Interviewer: Which surface of the target does the binder cover?

Designer: A beta-sheet face of a bacterial microcompartment protein, along with the sheet's edge and an adjoining loop. The 81-residue minibinder pairs its second strand with that edge and lays its second helix across the face. All structures and binding outcomes here are computed predictions, with no experimental measurement behind them.

Interviewer: The target sequence is: MTQEALGMIETRGLVGSIEAADAMVKAANVTLVGQRLTGGGLVTVMVRGDVGAVKAAVDAGTAAATRVGEVISTHVIPRPHTDTETILPSPQGGRTENVSISQD

The starting binder is: PSLEERKAIVLELLKEAKKEGKYETAEVIFKDEDGDESELKNNLDSISVEEIKKNIDIFFAYAPDAKPIEIKKTRKEEAHQ

In silico complex, binder last:
């Protein structure tokens, strides 16, 4: 049972995604759980941690990524739905797909 | 409201904020069944309507019970001068 918050930063391009990931883990006690190519050159970086840490990480990552690229969107979800077979990246941040989001 | 109705509400809010052209960001605040607040924030000049739709789908995949309760729009500072 996972009770951690989920934070996401979506950038246009890989460079911004890498910068965001670096800044997030340096700014707060969060775990980088992966990145995902969402199509059209967009890359999403995801972290988990307590909600305050996740919010701080997303703020820092956004500022850092904006200096080198385009930040498209961010998400902060304090209690993501944990009892479904929704998409959670592996702990090692593999290049995993979005598993079926049933409505698409 | 149904999930599809909530997605449509968020989409229209973000489209209108983007169309006005005077906002740098728009942040939709949600409340779930447990009372926790979630957020979806878009940089309006950087995101297309198609990308907004994708982000809404991703958000609700992780938070299917979230209800939009507020939109916070940040004006472009240069346009304000």
């Amino acid at each position: 049972m996972t009770q951690e918050a989920l934070g996401m930063i979506e950038t246009r391009g890989l460079v911004g995604s890498i910068e965001a990931a670096d800044a997030m883990v340096k700014a707060a006690n969060v775990t980088l759980v992966g990145q995902r190519l969402t199509g059209g050159g967009l890359v999403t970086v995801m972290v988990r941690g307590d909600v305050g840490a996740v919010k701080a990480a997303v703020d820092a990552g956004t500022a850092a990524a904006t200096r080198v690229g385009e930040v498209i969107s961010t998400h902060v979800i304090p209690r993501p739905h944990t009892d479904t077979e929704t998409i959670l990246p592996s702990p090692q941040g593999g290049r995993t797909e979005n598993v079926s989001i049933s409505q698409d | 409201p149904s999930l599809e109705e909530r997605k449509a509400i968020v989409l229209e809010l973000l489209k209108e904020a983007k169309k006005e052209g005077k906002y740098e960001t728009a942040e939709v605040i949600f409340k779930d069944e447990d009372g926790d607040e979630s957020e979806l924030k878009n940089n309006l000049d950087s995101i297309s309507v198609e990308e907004i739709k994708k982000n809404i789908d991703i958000f609700f995949a992780y938070a299917p019970d979230a209800k939009p309760i507020e939109i916070k729009k940040t004006r472009k500072e240069e346009a304000h001068q």

Mutations always refer to the binder. What does E51D do in the second helix?

Designer: Predicted affinity is about unchanged. The shorter acid still touches target L42 but loses the salt bridge to target R12, which suggests that bridge is dispensable. The starting design remains the current lead.

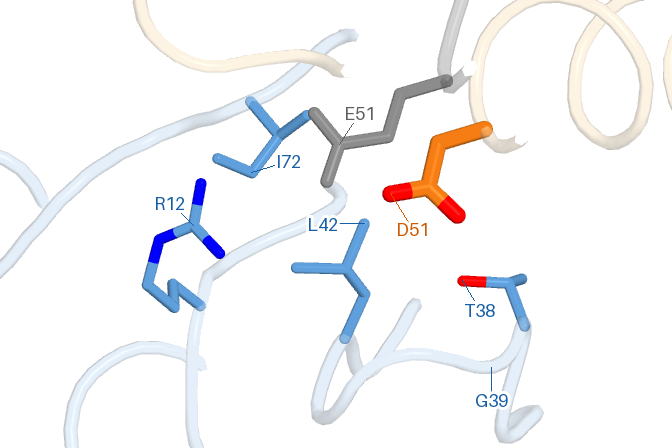
E51D near target R12 and L42, with the old side chain gray, the new one orange and target residues blue. Only one of the repeated predictions is pictured each time, with dashes for its possible hydrogen bonds; the text goes by what most predictions agree on, which may be fewer bonds.

Interviewer: And N43L, in the second strand?

Designer: It ranks far lower. Binder N43 pairs backbones with target I72 and hydrogen-bonds to the backbone of target V71. Leucine's side chain cannot hydrogen-bond, which may be why the variant has no reliable placement.

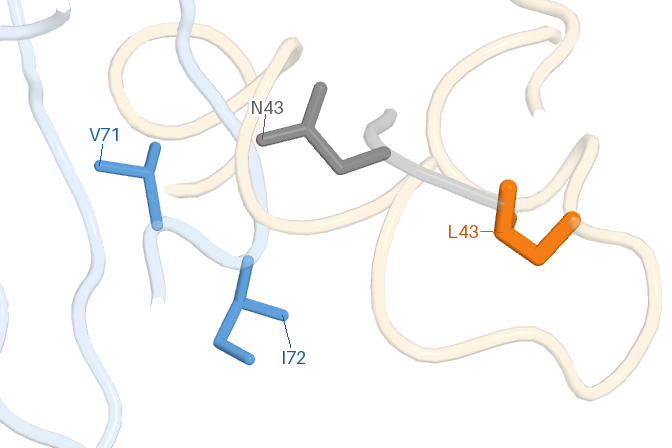
N43L overlaid on the earlier pose, beside target V71 and I72.

Interviewer: What about I58A, in the second helix?

Designer: It ranks about level. Isoleucine rests against target M8, while alanine makes no lasting contact, so that packing seems to contribute little.

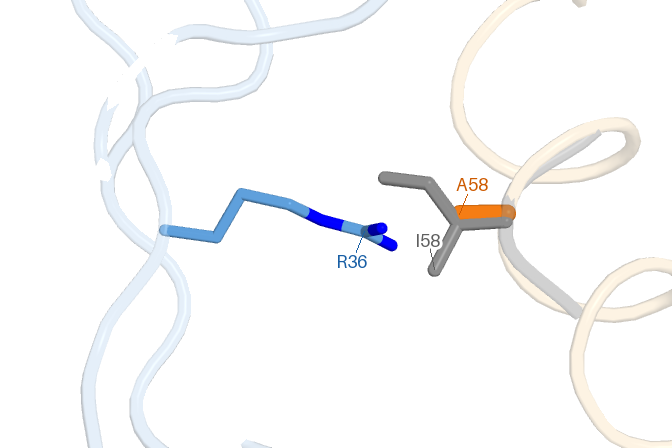
I58A near target R36, with the old binder overlaid on the new pose.

Interviewer: How does N42H/A61I fare?

Designer: The pair is computed to be neutral and is not kept. Both positions originally just graze the target. Histidine on the strand now meets target S73, and isoleucine on the helix meets target V99, without evident benefit.

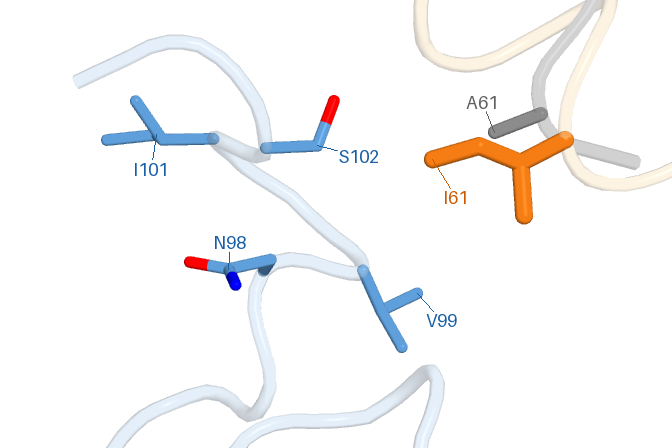
A61I near target N98, V99 and I101.

Interviewer: And E39Y/I47F?

Designer: Predicted affinity decreases sharply, and the binder's position becomes uncertain. In the current lead, strand residue E39 pairs with target V76, and loop residue I47 leans on target I72. Aromatic rings may be too bulky here, but neither mutation can be blamed individually.

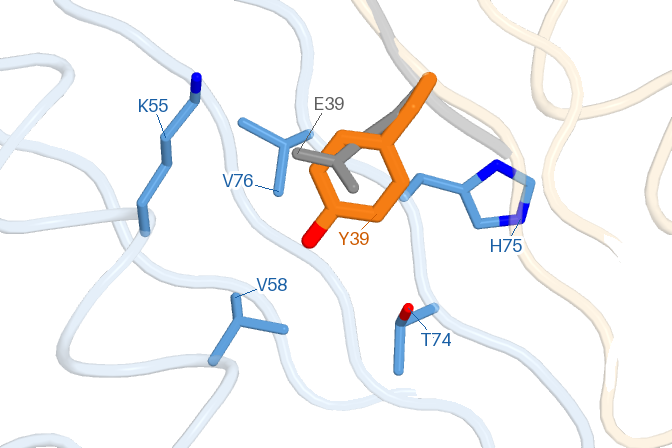
E39Y overlaid on the earlier pose, near target K55 and V76.

Interviewer: What happens with S46E, in that loop?

Designer: It underperforms in silico, with no dependable pose. Binder S46 hydrogen-bonds to target E70 and, through its backbone, to target R12. Glutamate would put one acid beside another, so repulsion is a plausible cause.

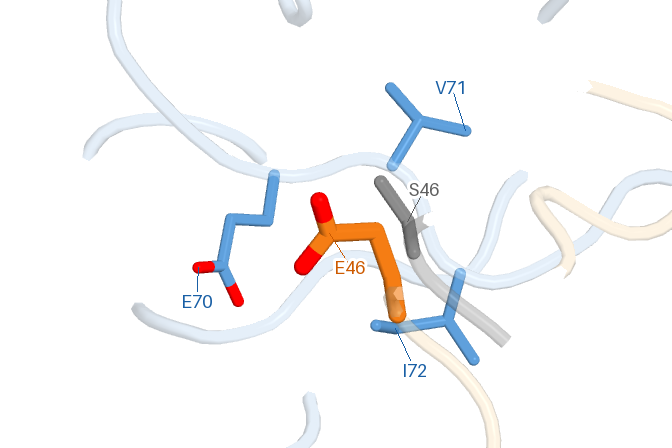
S46E beside target E70, V71 and I72.

Interviewer: And S38V, on the strand?

Designer: It is computed to be strongly unfavorable. Serine only brushes target V76, I77 and P78, and the variant has no convincing docked arrangement. Those light contacts don't explain so large a loss.

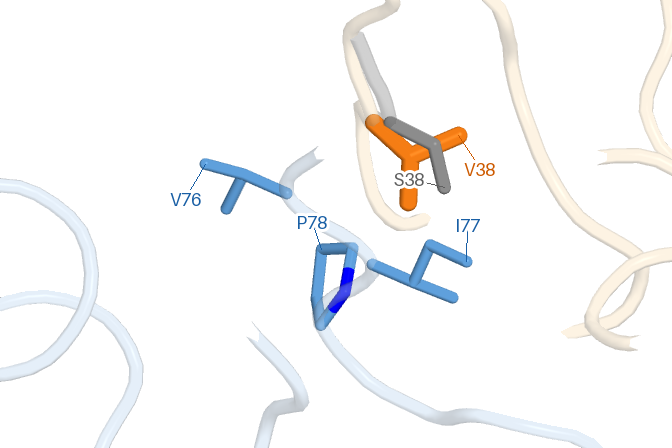
S38V overlaid on the earlier pose, beside target V76, I77 and P78.

Interviewer: What does S46V/F59K do?

Designer: It ranks much lower and cannot be placed reliably. Valine removes the hydroxyl that bonds to target E70, while lysine replaces a helix ring lying against target I77. Burying a charge there could be costly, though the pair doesn't separate the two effects.

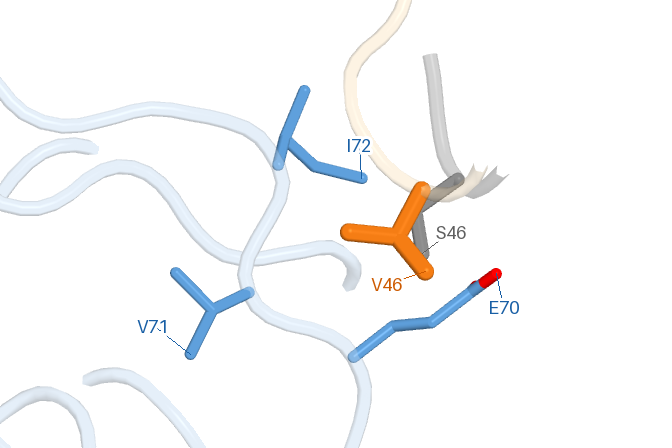
S46V overlaid on the earlier pose, near target E70 and I72.

Interviewer: And S46V/I58R?

Designer: Predicted affinity increases, making this the current lead. Binder V46 loses the hydrogen bond to target E70 but keeps the backbone bond to target R12 and still nestles against target E70 and I72. Binder R58 retains contact with target M8, although it approaches the similarly charged target R36. These contacts don't clearly explain the gain, and neither mutation earns sole credit. Since valine is acceptable here, F59K looks the likelier problem in the previous variant.

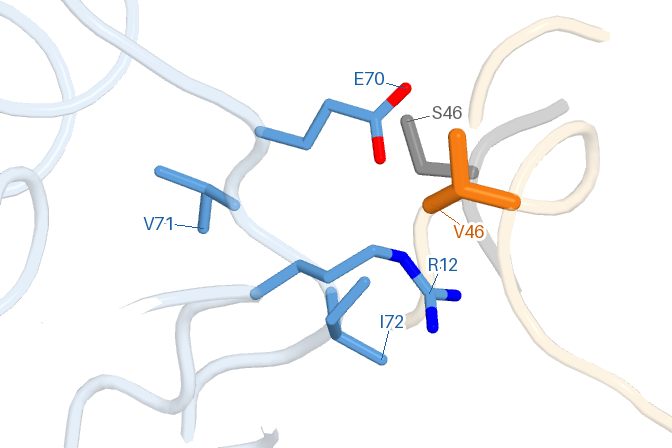
S46V among target R12, E70, V71 and I72.

Interviewer: With those two carried forward, what about F59H?

Designer: It ranks far higher and joins the current lead. Histidine preserves the ring packing against target H75 and I77 and adds a hydrogen bond to that H75. Binder R58 also gains a hydrogen bond to target T44 and contact with target H75. The site appears to suit a ring that can make polar contacts too.

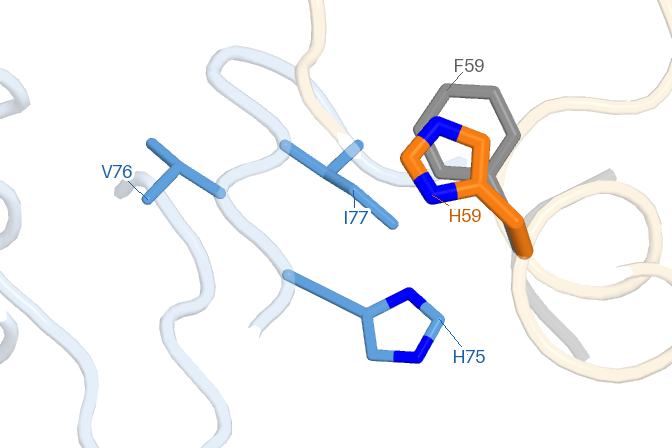
F59H beside target H75, V76 and I77.

Interviewer: How does E51D behave in this background?

Designer: The ranking hardly moves, so E51 stays. Aspartate again gives up the salt bridge to target R12, and now only skims target L42.

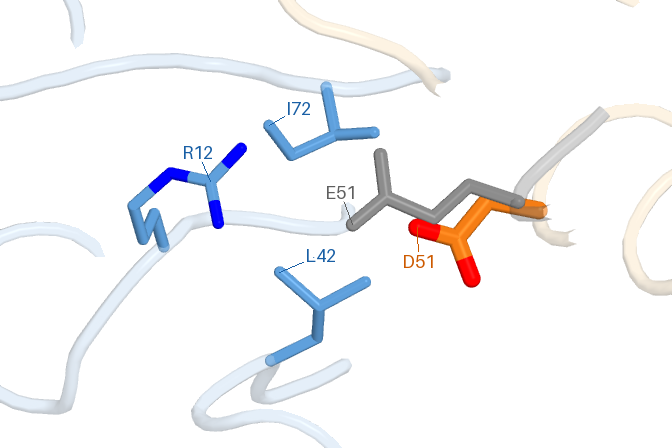
E51D near target R12, L42 and I72.

Interviewer: And N42V?

Designer: It outperforms the current lead in silico and is kept. Like asparagine, valine makes only glancing contact with target I72 and S73, but binder N55 gains a hydrogen bond to target H75. Valine favors strand geometry, so it may help indirectly by steadying the paired strand.

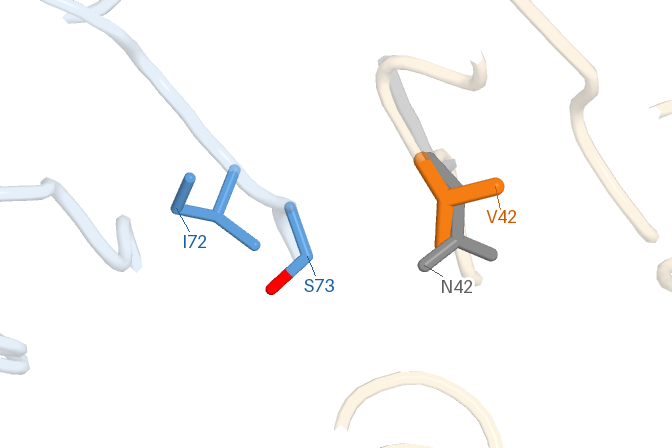
N42V beside target I72 and S73.

Interviewer: What comes of K41G/H59F?

Designer: Predicted affinity decreases. Glycine maintains the backbone pairing with target T74, while phenylalanine keeps target I77 but loses both packing and hydrogen bonding with target H75. Undoing F59H probably contributes, and glycine may also loosen the strand.

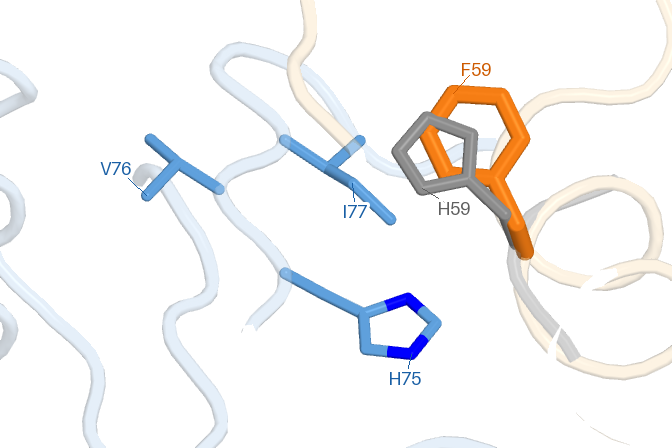
H59F beside target H75, V76 and I77.

Interviewer: And D36Y, early in the strand?

Designer: It is computed to be roughly neutral, so D36 stays. Tyrosine still lies against target P78 and R79, and losing the salt bridge to that arginine carries no apparent net cost.

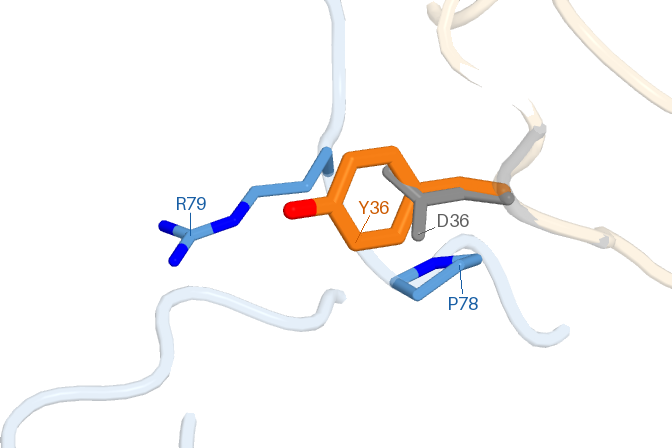
D36Y near target P78 and R79, with the old binder overlaid on the new pose.

Interviewer: What about K19E, in the first helix?

Designer: It ranks about the same and is not adopted. The pose shifts, but neither side chain has a consistent partner on the target.

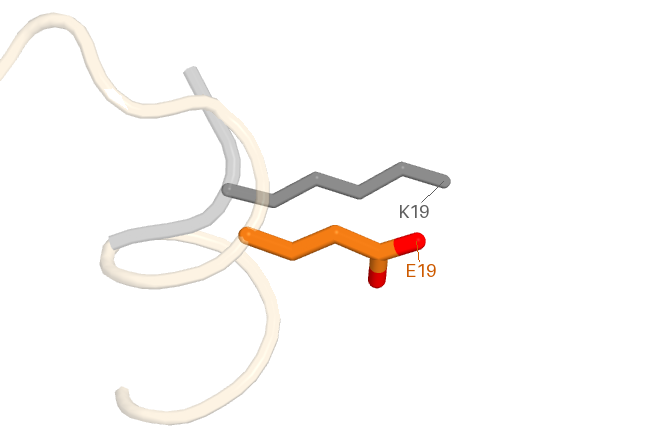
K19E, with no target residue close enough to be drawn.

Interviewer: And S38F/K41L?

Designer: It underperforms badly in silico. The mutated positions keep their contact with target I77 and backbone pairing with target T74. However, binder D36 loses its packing with target P78 and its salt bridge to target R79, and binder R58 leaves target M8. New contacts with the target's tail, at I101 and Q103, apparently don't compensate. Together with S38V, this hints that position 38 needs a small or polar residue, though K41L may share the blame.

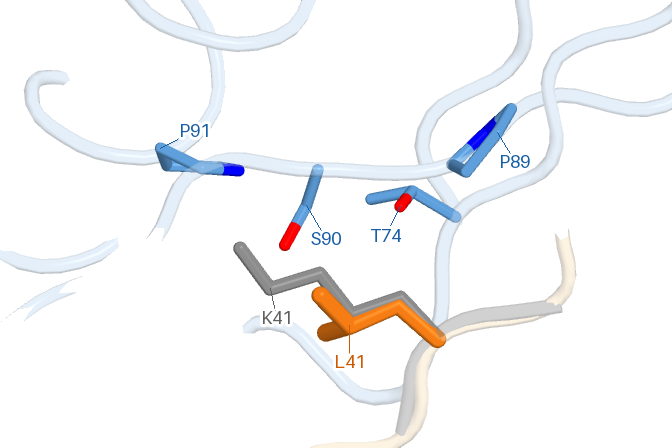
K41L near target T74, P89 and P91, with the old binder overlaid on the new pose.

Interviewer: Which design ranks highest overall?

Designer: The one carrying N42V/S46V/I58R/F59H. It ranks far above the start, and its interface is predicted with confidence. Its sequence is: PSLEERKAIVLELLKEAKKEGKYETAEVIFKDEDGDESELKVNLDVISVEEIKKNIDRHFAYAPDAKPIEIKKTRKEEAHQ

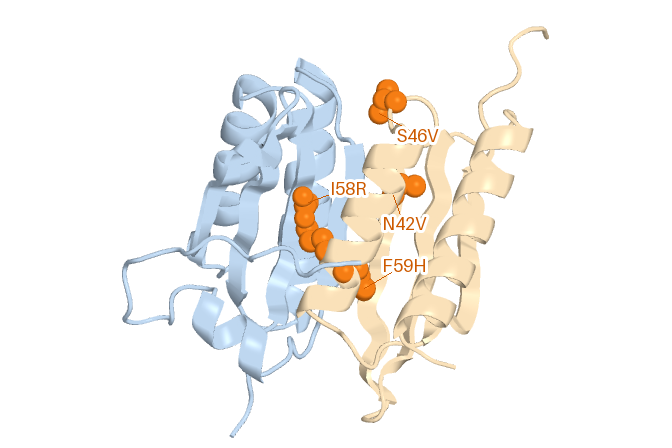
The final complex, with the target pale blue, the binder pale orange and side chains that differ from the start as orange spheres.

Interviewer: So what does this target want from a binder?

Designer: The predictions favor a strand that pairs with the sheet's edge, joining binder E39, K41 and N43 to the backbones of target V76, T74 and I72. Along it, they prefer serine at 38, valine at 42 and a hydrogen-bonding asparagine at 43. In the loop, binder V46 and I47 cover target I72.

Across the sheet's face, they favor helix residues that combine packing with polar bonds. Binder H59 engages target H75 and I77, and binder N55 bonds to target E10, S73 and H75. Binder R58, favored together with V46, reaches target M8, E10 and T44. Binder Y62 covers target L6, M8 and I77, though neither it nor N55 is varied.

The salt bridges from binder D36 and E51 each appear optional. The changes to avoid are leucine at 43, an acid at 46 and larger hydrophobic residues at 38, and, less certainly, lysine at 59 or aromatics at both 39 and 47.